Client: The site on this YciI family protein, from the Acinetobacter calcoaceticus/baumannii complex, mixes greasy side chains with acidic, basic and neutral polar ones. How does a binder cover the first kind while satisfying the rest?

The target is: MYVINLTYNKPMSEVNALFDVHIEWVQKYLDNGIFIAAGSKSPRNGGVILTKSIPSEELDQILMEDPYQQVADYLVINVDITLVNEGFSELNRI

The starting design, an 83-residue minibinder, is: SEEMARRFRELKDEFDRTGDQQPFIDLVRAADGPELRLANGKVLIDLARKAAKEEKDEEIKSRHIDLTYALMPLVNEIAAEMQ

Folding the sequences together gives this model.
């Protein structure tokens, strides 16, 4: 699984101007099953995206499509999920 | 959809002043049956996104973005209950 942390590095006016096209990009990859979940941080200084395991080159291409490349820093963490609650068994090795 | 657009316009002036999301949440939950609640929630998300895109005042734009984020988990909750 990838954990992708976005942190805004521009004024909120520039971030907000890209909000709609960013949400379209997020929804595209939720719909095709590559993104597991996404959410805003609290306070709203960025967001987190959870993805299933894919080749790192494919992930890099997907992230370069994000309109928020202009306004955010990305931190990517690759995690092997091996300890799961029974109610969340779909997360095992995702 | 025309009904949700009308109701959105009715609520917008007060929302633009206050940022109070609860009237929109109540509007989604008031619909008869989960299918209509889901459809209305999705339409209100689209209207909030459109309002944010068109808005020139940065505070009001941000409030419509916040509303979009608030309606998404409600829609997800309704969709999950229909499983």
């Amino acid at each position: 699984m990838y954990v992708i942390n976005l942190t805004y590095n521009k004024p909120m006016s520039e971030v907000n101007a890209l909000f709609d096209v960013h949400i379209e990009w997020v929804q595209k990859y939720l719909d095709n099953g590559i993104f597991i979940a996404a959410g805003s941080k609290s306070p709203r200084n960025g967001g987190v995206i959870l993805t299933k395991s894919i080749p790192s080159e494919e992930l890099d291409q997907i992230l370069m499509e994000d309109p928020y490349q202009q306004v955010a820093d990305y931190l990517v963490i690759n995690v092997d999920i091996t300890l799961v609650n029974e109610g969340f068994s779909e997360l095992n090795r995702i | 959809s025309e009904e949700m657009a009308r109701r959105f316009r009715e609520l917008k002036d007060e929302f633009d002043r206050t940022g109070d999301q609860q009237p929109f949440i109540d509007l989604v939950r008031a619909a008869d049956g989960p299918e209509l609640r889901l459809a209305n929630g999705k339409v209100l998300i689209d209207l909030a996104r459109k309002a944010a895109k068109e808005e020139k005042d940065e505070e009001i734009k941000s409030r419509h973005i916040d509303l979009t984020y608030a309606l998404m988990p409600l829609v997800n909750e309704i969709a999950a209950e229909m499983q």

Consultant: Every structure and outcome here comes from a prediction model, with no binding measured. The site is mostly helical, running from target M12 to E24, with Y8 and S40 on strands and R44 in a loop. The binder faces it with helices 3 and 4.

Client: The first trial is E14A+K53R. Binder E14, in helix 1, has no lasting target contact, and K53, in helix 3, grazes target D20. Does the variant bind less or more avidly than the start?

Consultant: More avidly, by prediction, so both edits enter the running best. R53 lies against D20 and forms a salt bridge with it, while A14 stays clear of the target. Arginine's reach probably helps, though the edits are not separated.

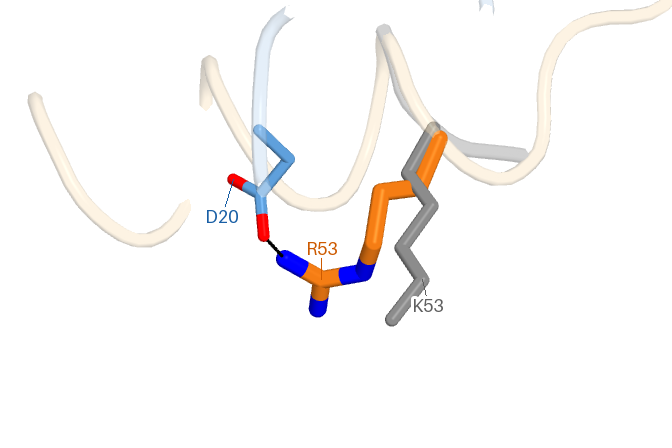
K53R beside target D20, with the old side chain gray, the new one orange and target residues blue. In every panel, a dashed line is a polar contact in that particular model; some don't hold up in repeat predictions, and the text doesn't count them.

Client: Binder S62, in helix 4, only brushes target N16. Any binding penalty from S62N?

Consultant: Yes, a predicted penalty, so S62 stays. N62 hydrogen-bonds to target N16 and R44, so the contacts don't explain the loss. New bonds may not repay the cost of taking polar groups out of water.

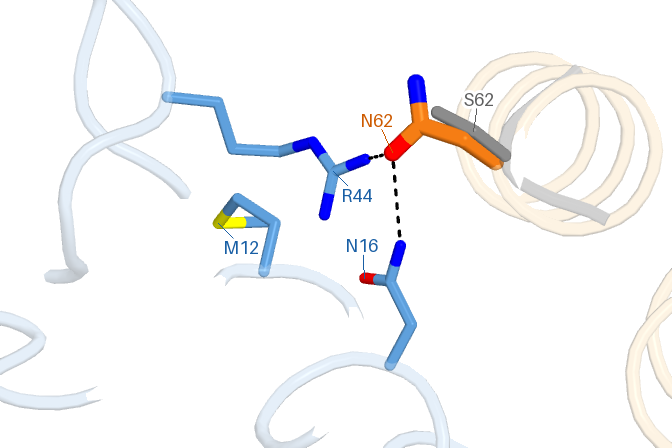
S62N with target M12, N16 and R44.

Client: In binder helix 3, L36 makes no stable target contact, while R49 forms salt bridges with target D20 and E24. Is L36E+R49I expected to keep, gain or lose binding?

Consultant: Likely to lose binding, and the pair is dropped. I49 rests on D20 without the salt bridges, E36 finds no partner, and binder K61 settles against target N16. The lost charge pairing is a plausible cause, but L36E may contribute.

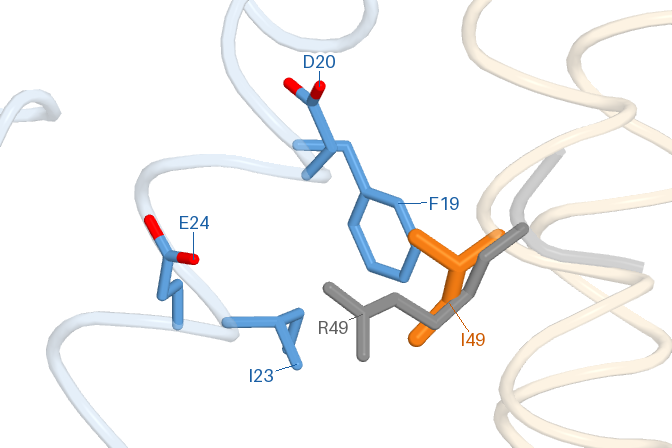
R49I with target F19, D20, I23 and E24.

Client: In binder helix 4, K61 skims target N16, and I65 sits against N16 and F19. How would you describe the impact of K61L+I65N on binding?

Consultant: Strongly negative, most likely, so neither is kept. The binder no longer has a reliable placement. Polar asparagine is probably a poor cover for the F19 ring, although K61L could share the blame.

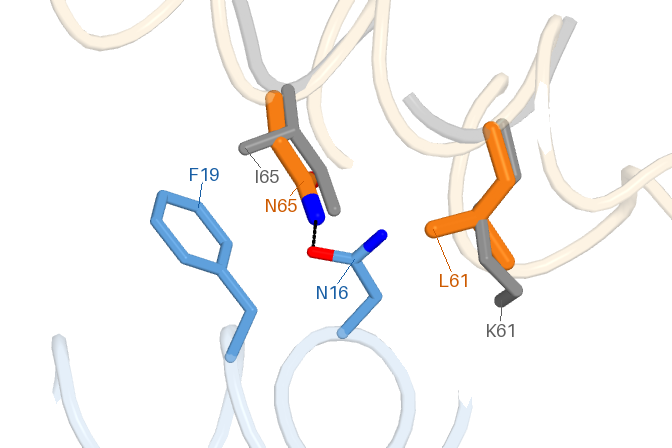
K61L+I65N with target N16 and F19.

Client: Binder R53 pairs with target D20, and E58, in helix 4, leans on target S13. If R53K+E58Q were made, would binding suffer?

Consultant: Yes, predicted binding suffers, and the running best stands. Q58 still meets S13 and binder K61 contacts N16, but K53 hardly reaches D20. That fits a preference for arginine at 53, though E58Q also removes a charge.

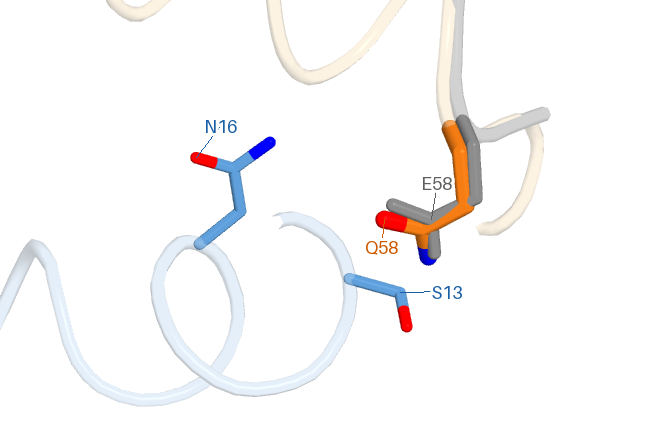
E58Q with target S13 and N16.

Client: Binder R49 pairs with target D20 and E24, and D66, in helix 4, with target R44. Is R49E+D66Q better, worse or the same as the running best for binding?

Consultant: Far worse in the prediction, with no dependable docking, so it is set aside. E49 would face acids with a like charge, and neutral Q66 cannot form a salt bridge. Either could be costly.

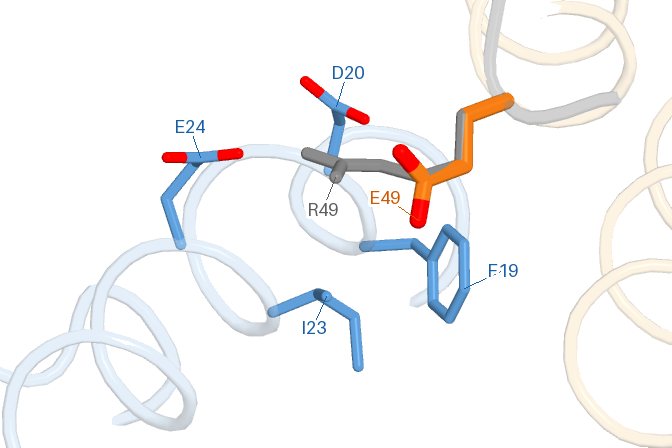
R49E, laid onto the earlier design's pose, with target F19, D20, I23 and E24.

Client: In binder helix 4, T68 touches target F19 and M72 touches target I23. Does T68I+M72N bind less or more avidly than the running best?

Consultant: Much less avidly, the model says, and both are discarded. I68 still meets F19, and binder K61 and Y69 pick up N16 and S40 respectively, but N72 loses hold of the target. Uncovering hydrophobic I23 is the likelier cause, though neither edit is isolated.

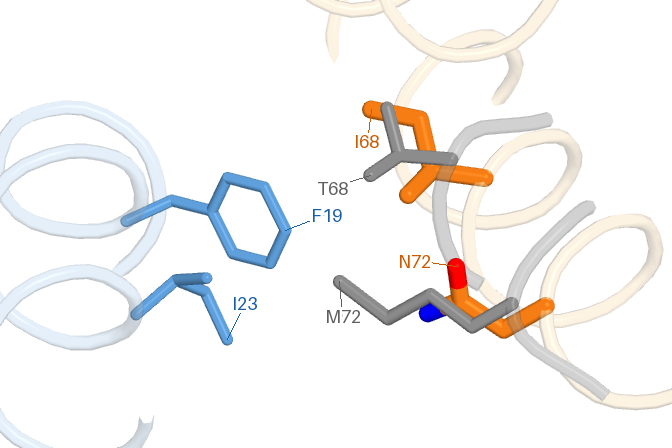
T68I+M72N with target F19 and I23.

Client: Binder R53 and D66 form salt bridges with target D20 and R44 respectively. Any binding penalty from R53K+D66W?

Consultant: Yes, a large predicted one, so neither stays. No clear binding position emerges. R53K does less harm when paired with E58Q, which casts suspicion on bulky, uncharged tryptophan beside R44.

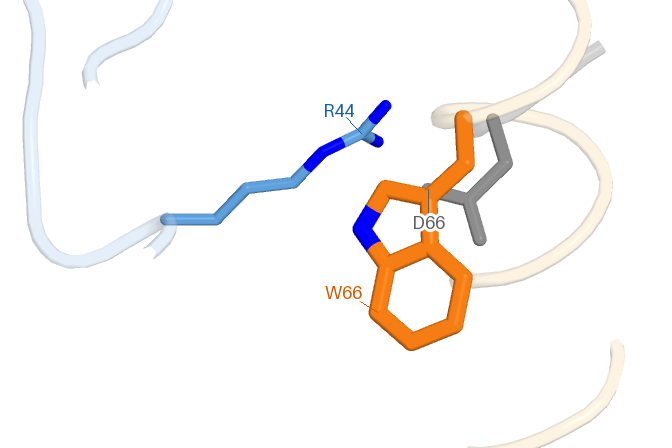
D66W with target R44.

Client: Now R53I alone, at the binder arginine that lies against target D20 and pairs with its charge. Is it expected to keep, gain or lose binding?

Consultant: Likely to lose a great deal, so R53 remains. The model cannot settle on a bound arrangement. Short, uncharged isoleucine presumably leaves D20 with less to balance its charge.

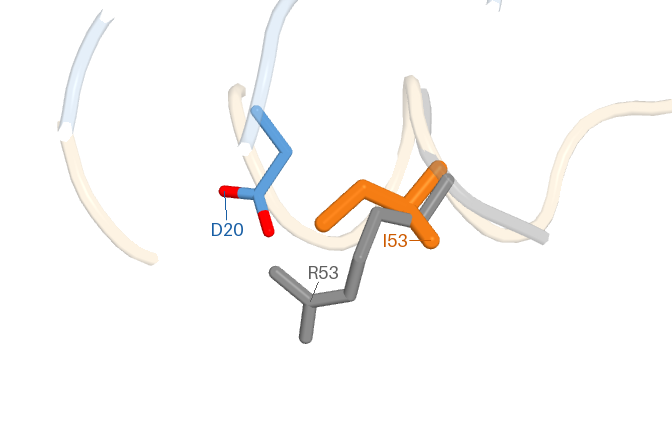
R53I with target D20.

Client: Binder Y69, in helix 4, rests against target F19 and R44. How would you describe the impact of Y69S?

Consultant: Very negative, most likely, and Y69 is retained. The docking becomes uncertain. Serine offers a hydroxyl but no ring, which probably leaves a gap beside F19 and R44.

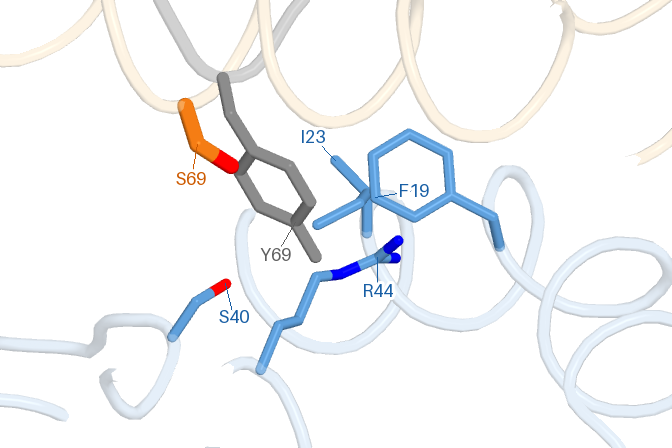
Y69S with target F19, I23, S40 and R44.

Client: Binder R49 bridges to target D20 and E24, and T68 contacts target F19. If R49M+T68R were made, would binding suffer?

Consultant: Yes, severely in the prediction, so the pair goes no further. There is no trustworthy placement. Methionine cannot pair with the acids, and R68 would bring a large charged group beside F19, so both are suspects.

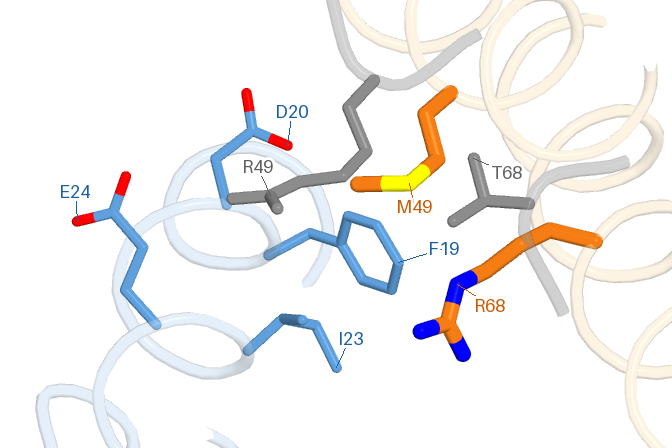
R49M+T68R with target F19, D20, I23 and E24.

Client: R49K keeps the binder's positive charge where arginine meets target D20 and E24. Is it better, worse or the same as the running best?

Consultant: Far worse by prediction, with no settled complex, so R49 stays. Charge alone seems insufficient, perhaps because arginine's broad guanidinium group can span both acids. The contacts don't explain why the variant carrying isoleucine here loses less.

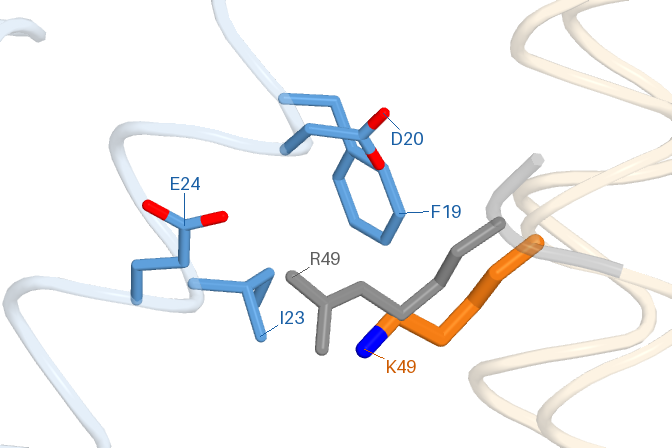
R49K with target F19, D20, I23 and E24.

Client: Y69F removes the hydroxyl from the binder ring that touches target F19 and R44. Does it bind less or more avidly than the running best?

Consultant: Less avidly, as modelled, so tyrosine stays. F69 keeps both contacts, but binder R49 loses its salt bridge to target E24. The ring seems to do much of the work, since serine costs more. The hydroxyl, which hydrogen-bonds to target S40 in the starting design, may help position the binder.

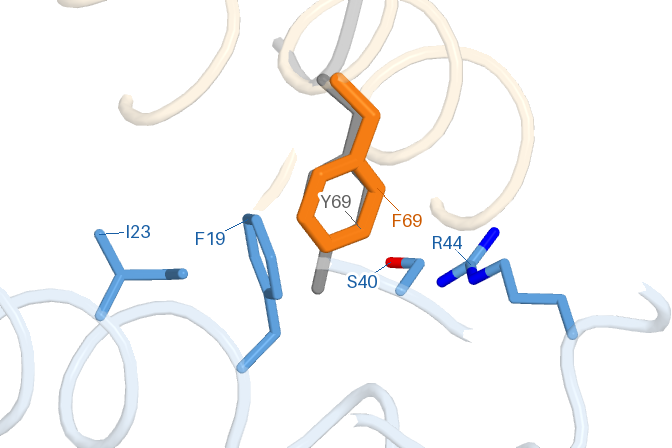
Y69F with target F19, I23, S40 and R44.

Client: Binder I65 nestles against target N16 and F19. Any binding penalty from I65Y?

Consultant: Yes, a heavy computed penalty, and I65 is kept. The binder finds no convincing position. Tyrosine is probably too large for a spot that suits a compact hydrophobic side chain.

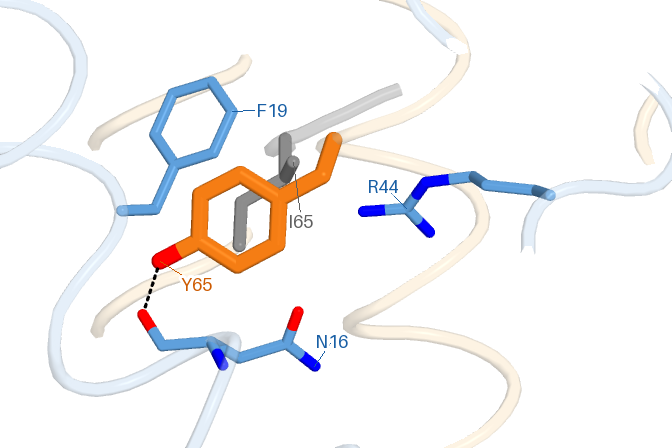
I65Y with target N16, F19 and R44.

Client: Binder S62 makes only glancing contact with target N16. Is S62E expected to keep, gain or lose binding?

Consultant: Likely to gain binding, and it joins the running best. E62 hydrogen-bonds to N16, as binder E58 now does, and K61 lies against it too. Asparagine also bonds to N16 yet fares worse, so glutamate's length or charge may be what helps.

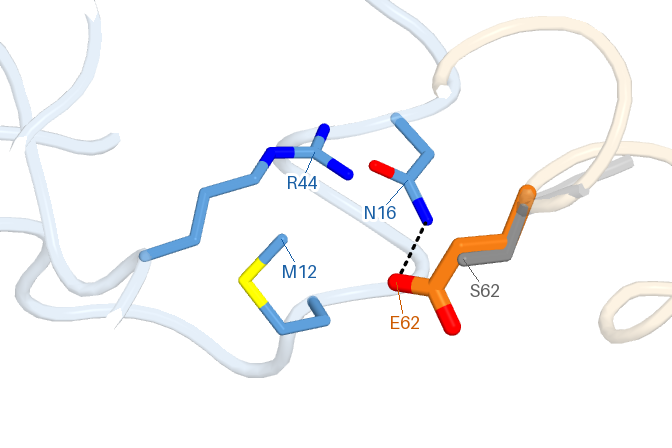
S62E with target M12, N16 and R44.

Client: Binder M72 lies against target I23. How would you describe the impact of M72F?

Consultant: Positive, most likely, and it is carried forward. F72 contacts the same I23. A rigid ring may cover it better than flexible methionine, consistent with the loss in the variant carrying polar asparagine here.

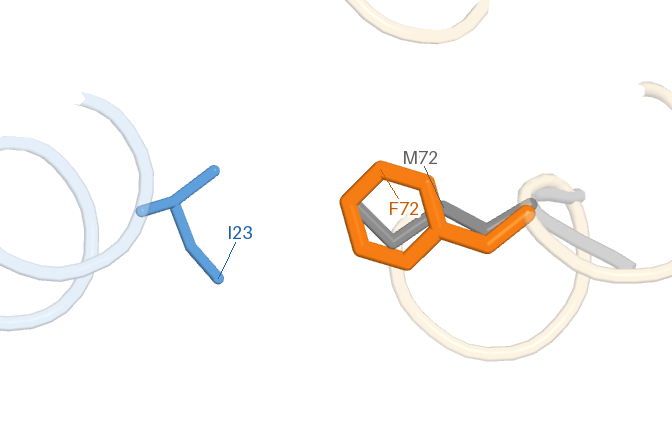
M72F with target I23.

Client: In the running best, binder R49 forms salt bridges with target D20 and E24, touches D20 and I23, and hydrogen-bonds to the D20 backbone. If R49D were made, would binding suffer?

Consultant: Yes, greatly, according to the model, so R49 is retained. No reliable complex appears. Aspartate lacks arginine's reach and hydrogen-bond donors, and its charge probably repels the acids.

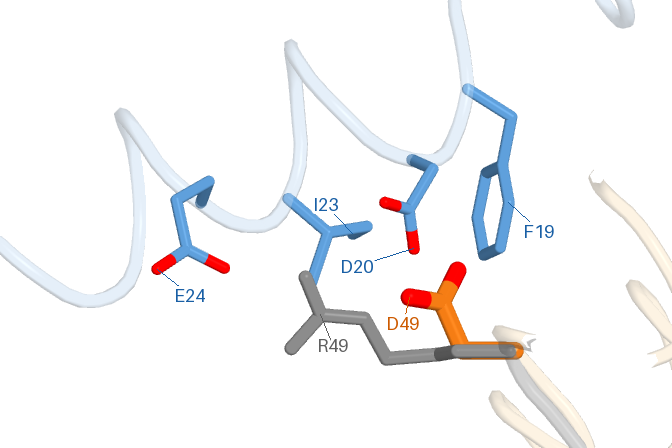
R49D, laid onto the earlier design's pose, with target F19, D20, I23 and E24.

Client: Binder T68 touches target F19, and Y69 touches F19 and R44. Is T68L+Y69F better, worse or the same as the running best?

Consultant: Worse, as predicted, and neither is adopted. L68 meets F19, and F69 meets F19, S40 and R44, but binder R49 and F72 both lose contact with target I23. Y69F is unfavorable on its own earlier, so leucine need not be at fault.

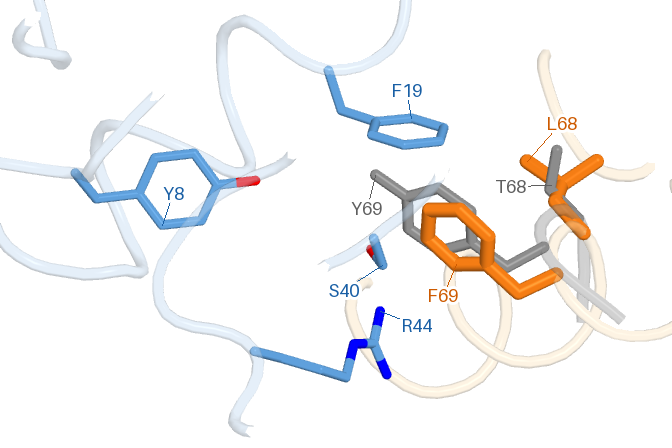
T68L+Y69F with target Y8, F19, S40 and R44.

Client: Which design is best overall?

Consultant: The one carrying E14A+K53R+S62E+M72F. It is predicted to bind far better than the start, with a confidently modelled interface.

Its sequence is: SEEMARRFRELKDAFDRTGDQQPFIDLVRAADGPELRLANGKVLIDLARKAAREEKDEEIKERHIDLTYALFPLVNEIAAEMQ

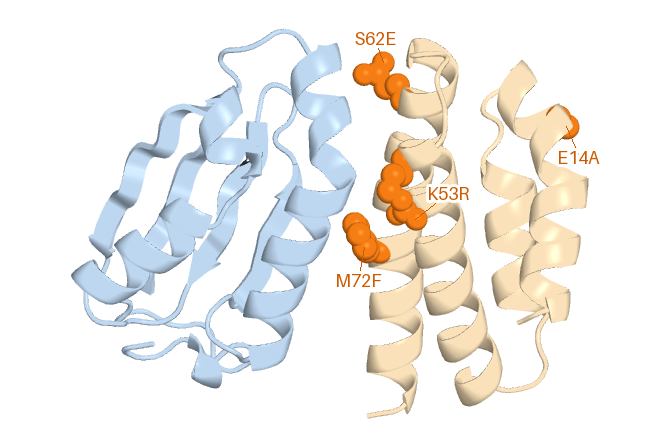
The whole final complex, with the target pale blue, the binder pale orange and side chains that differ from the start as orange spheres.

Client: What does this target want from a binder?

Consultant: The predictions favor arginines on helix 3, at 49 for target D20 and E24 and at 53 for D20. On helix 4 they favor compact, hydrophobic I65 and aromatic Y69 against target F19, and phenylalanine at 72 over I23. Glutamate at 62 suits target N16, alongside binder E58 and K61. Binder D66 pairs with target R44 and T68 touches F19, though E58, K61, D66 and T68 are only ever edited alongside other residues, so their separate roles are less certain.

The predictions argue against replacing either arginine, even with lysine at 49, and against tyrosine at 65, asparagine at 62, or removing the ring or hydroxyl at 69. With less certainty, they also disfavor small polar side chains at 65 and 72 and losing the acid at 66.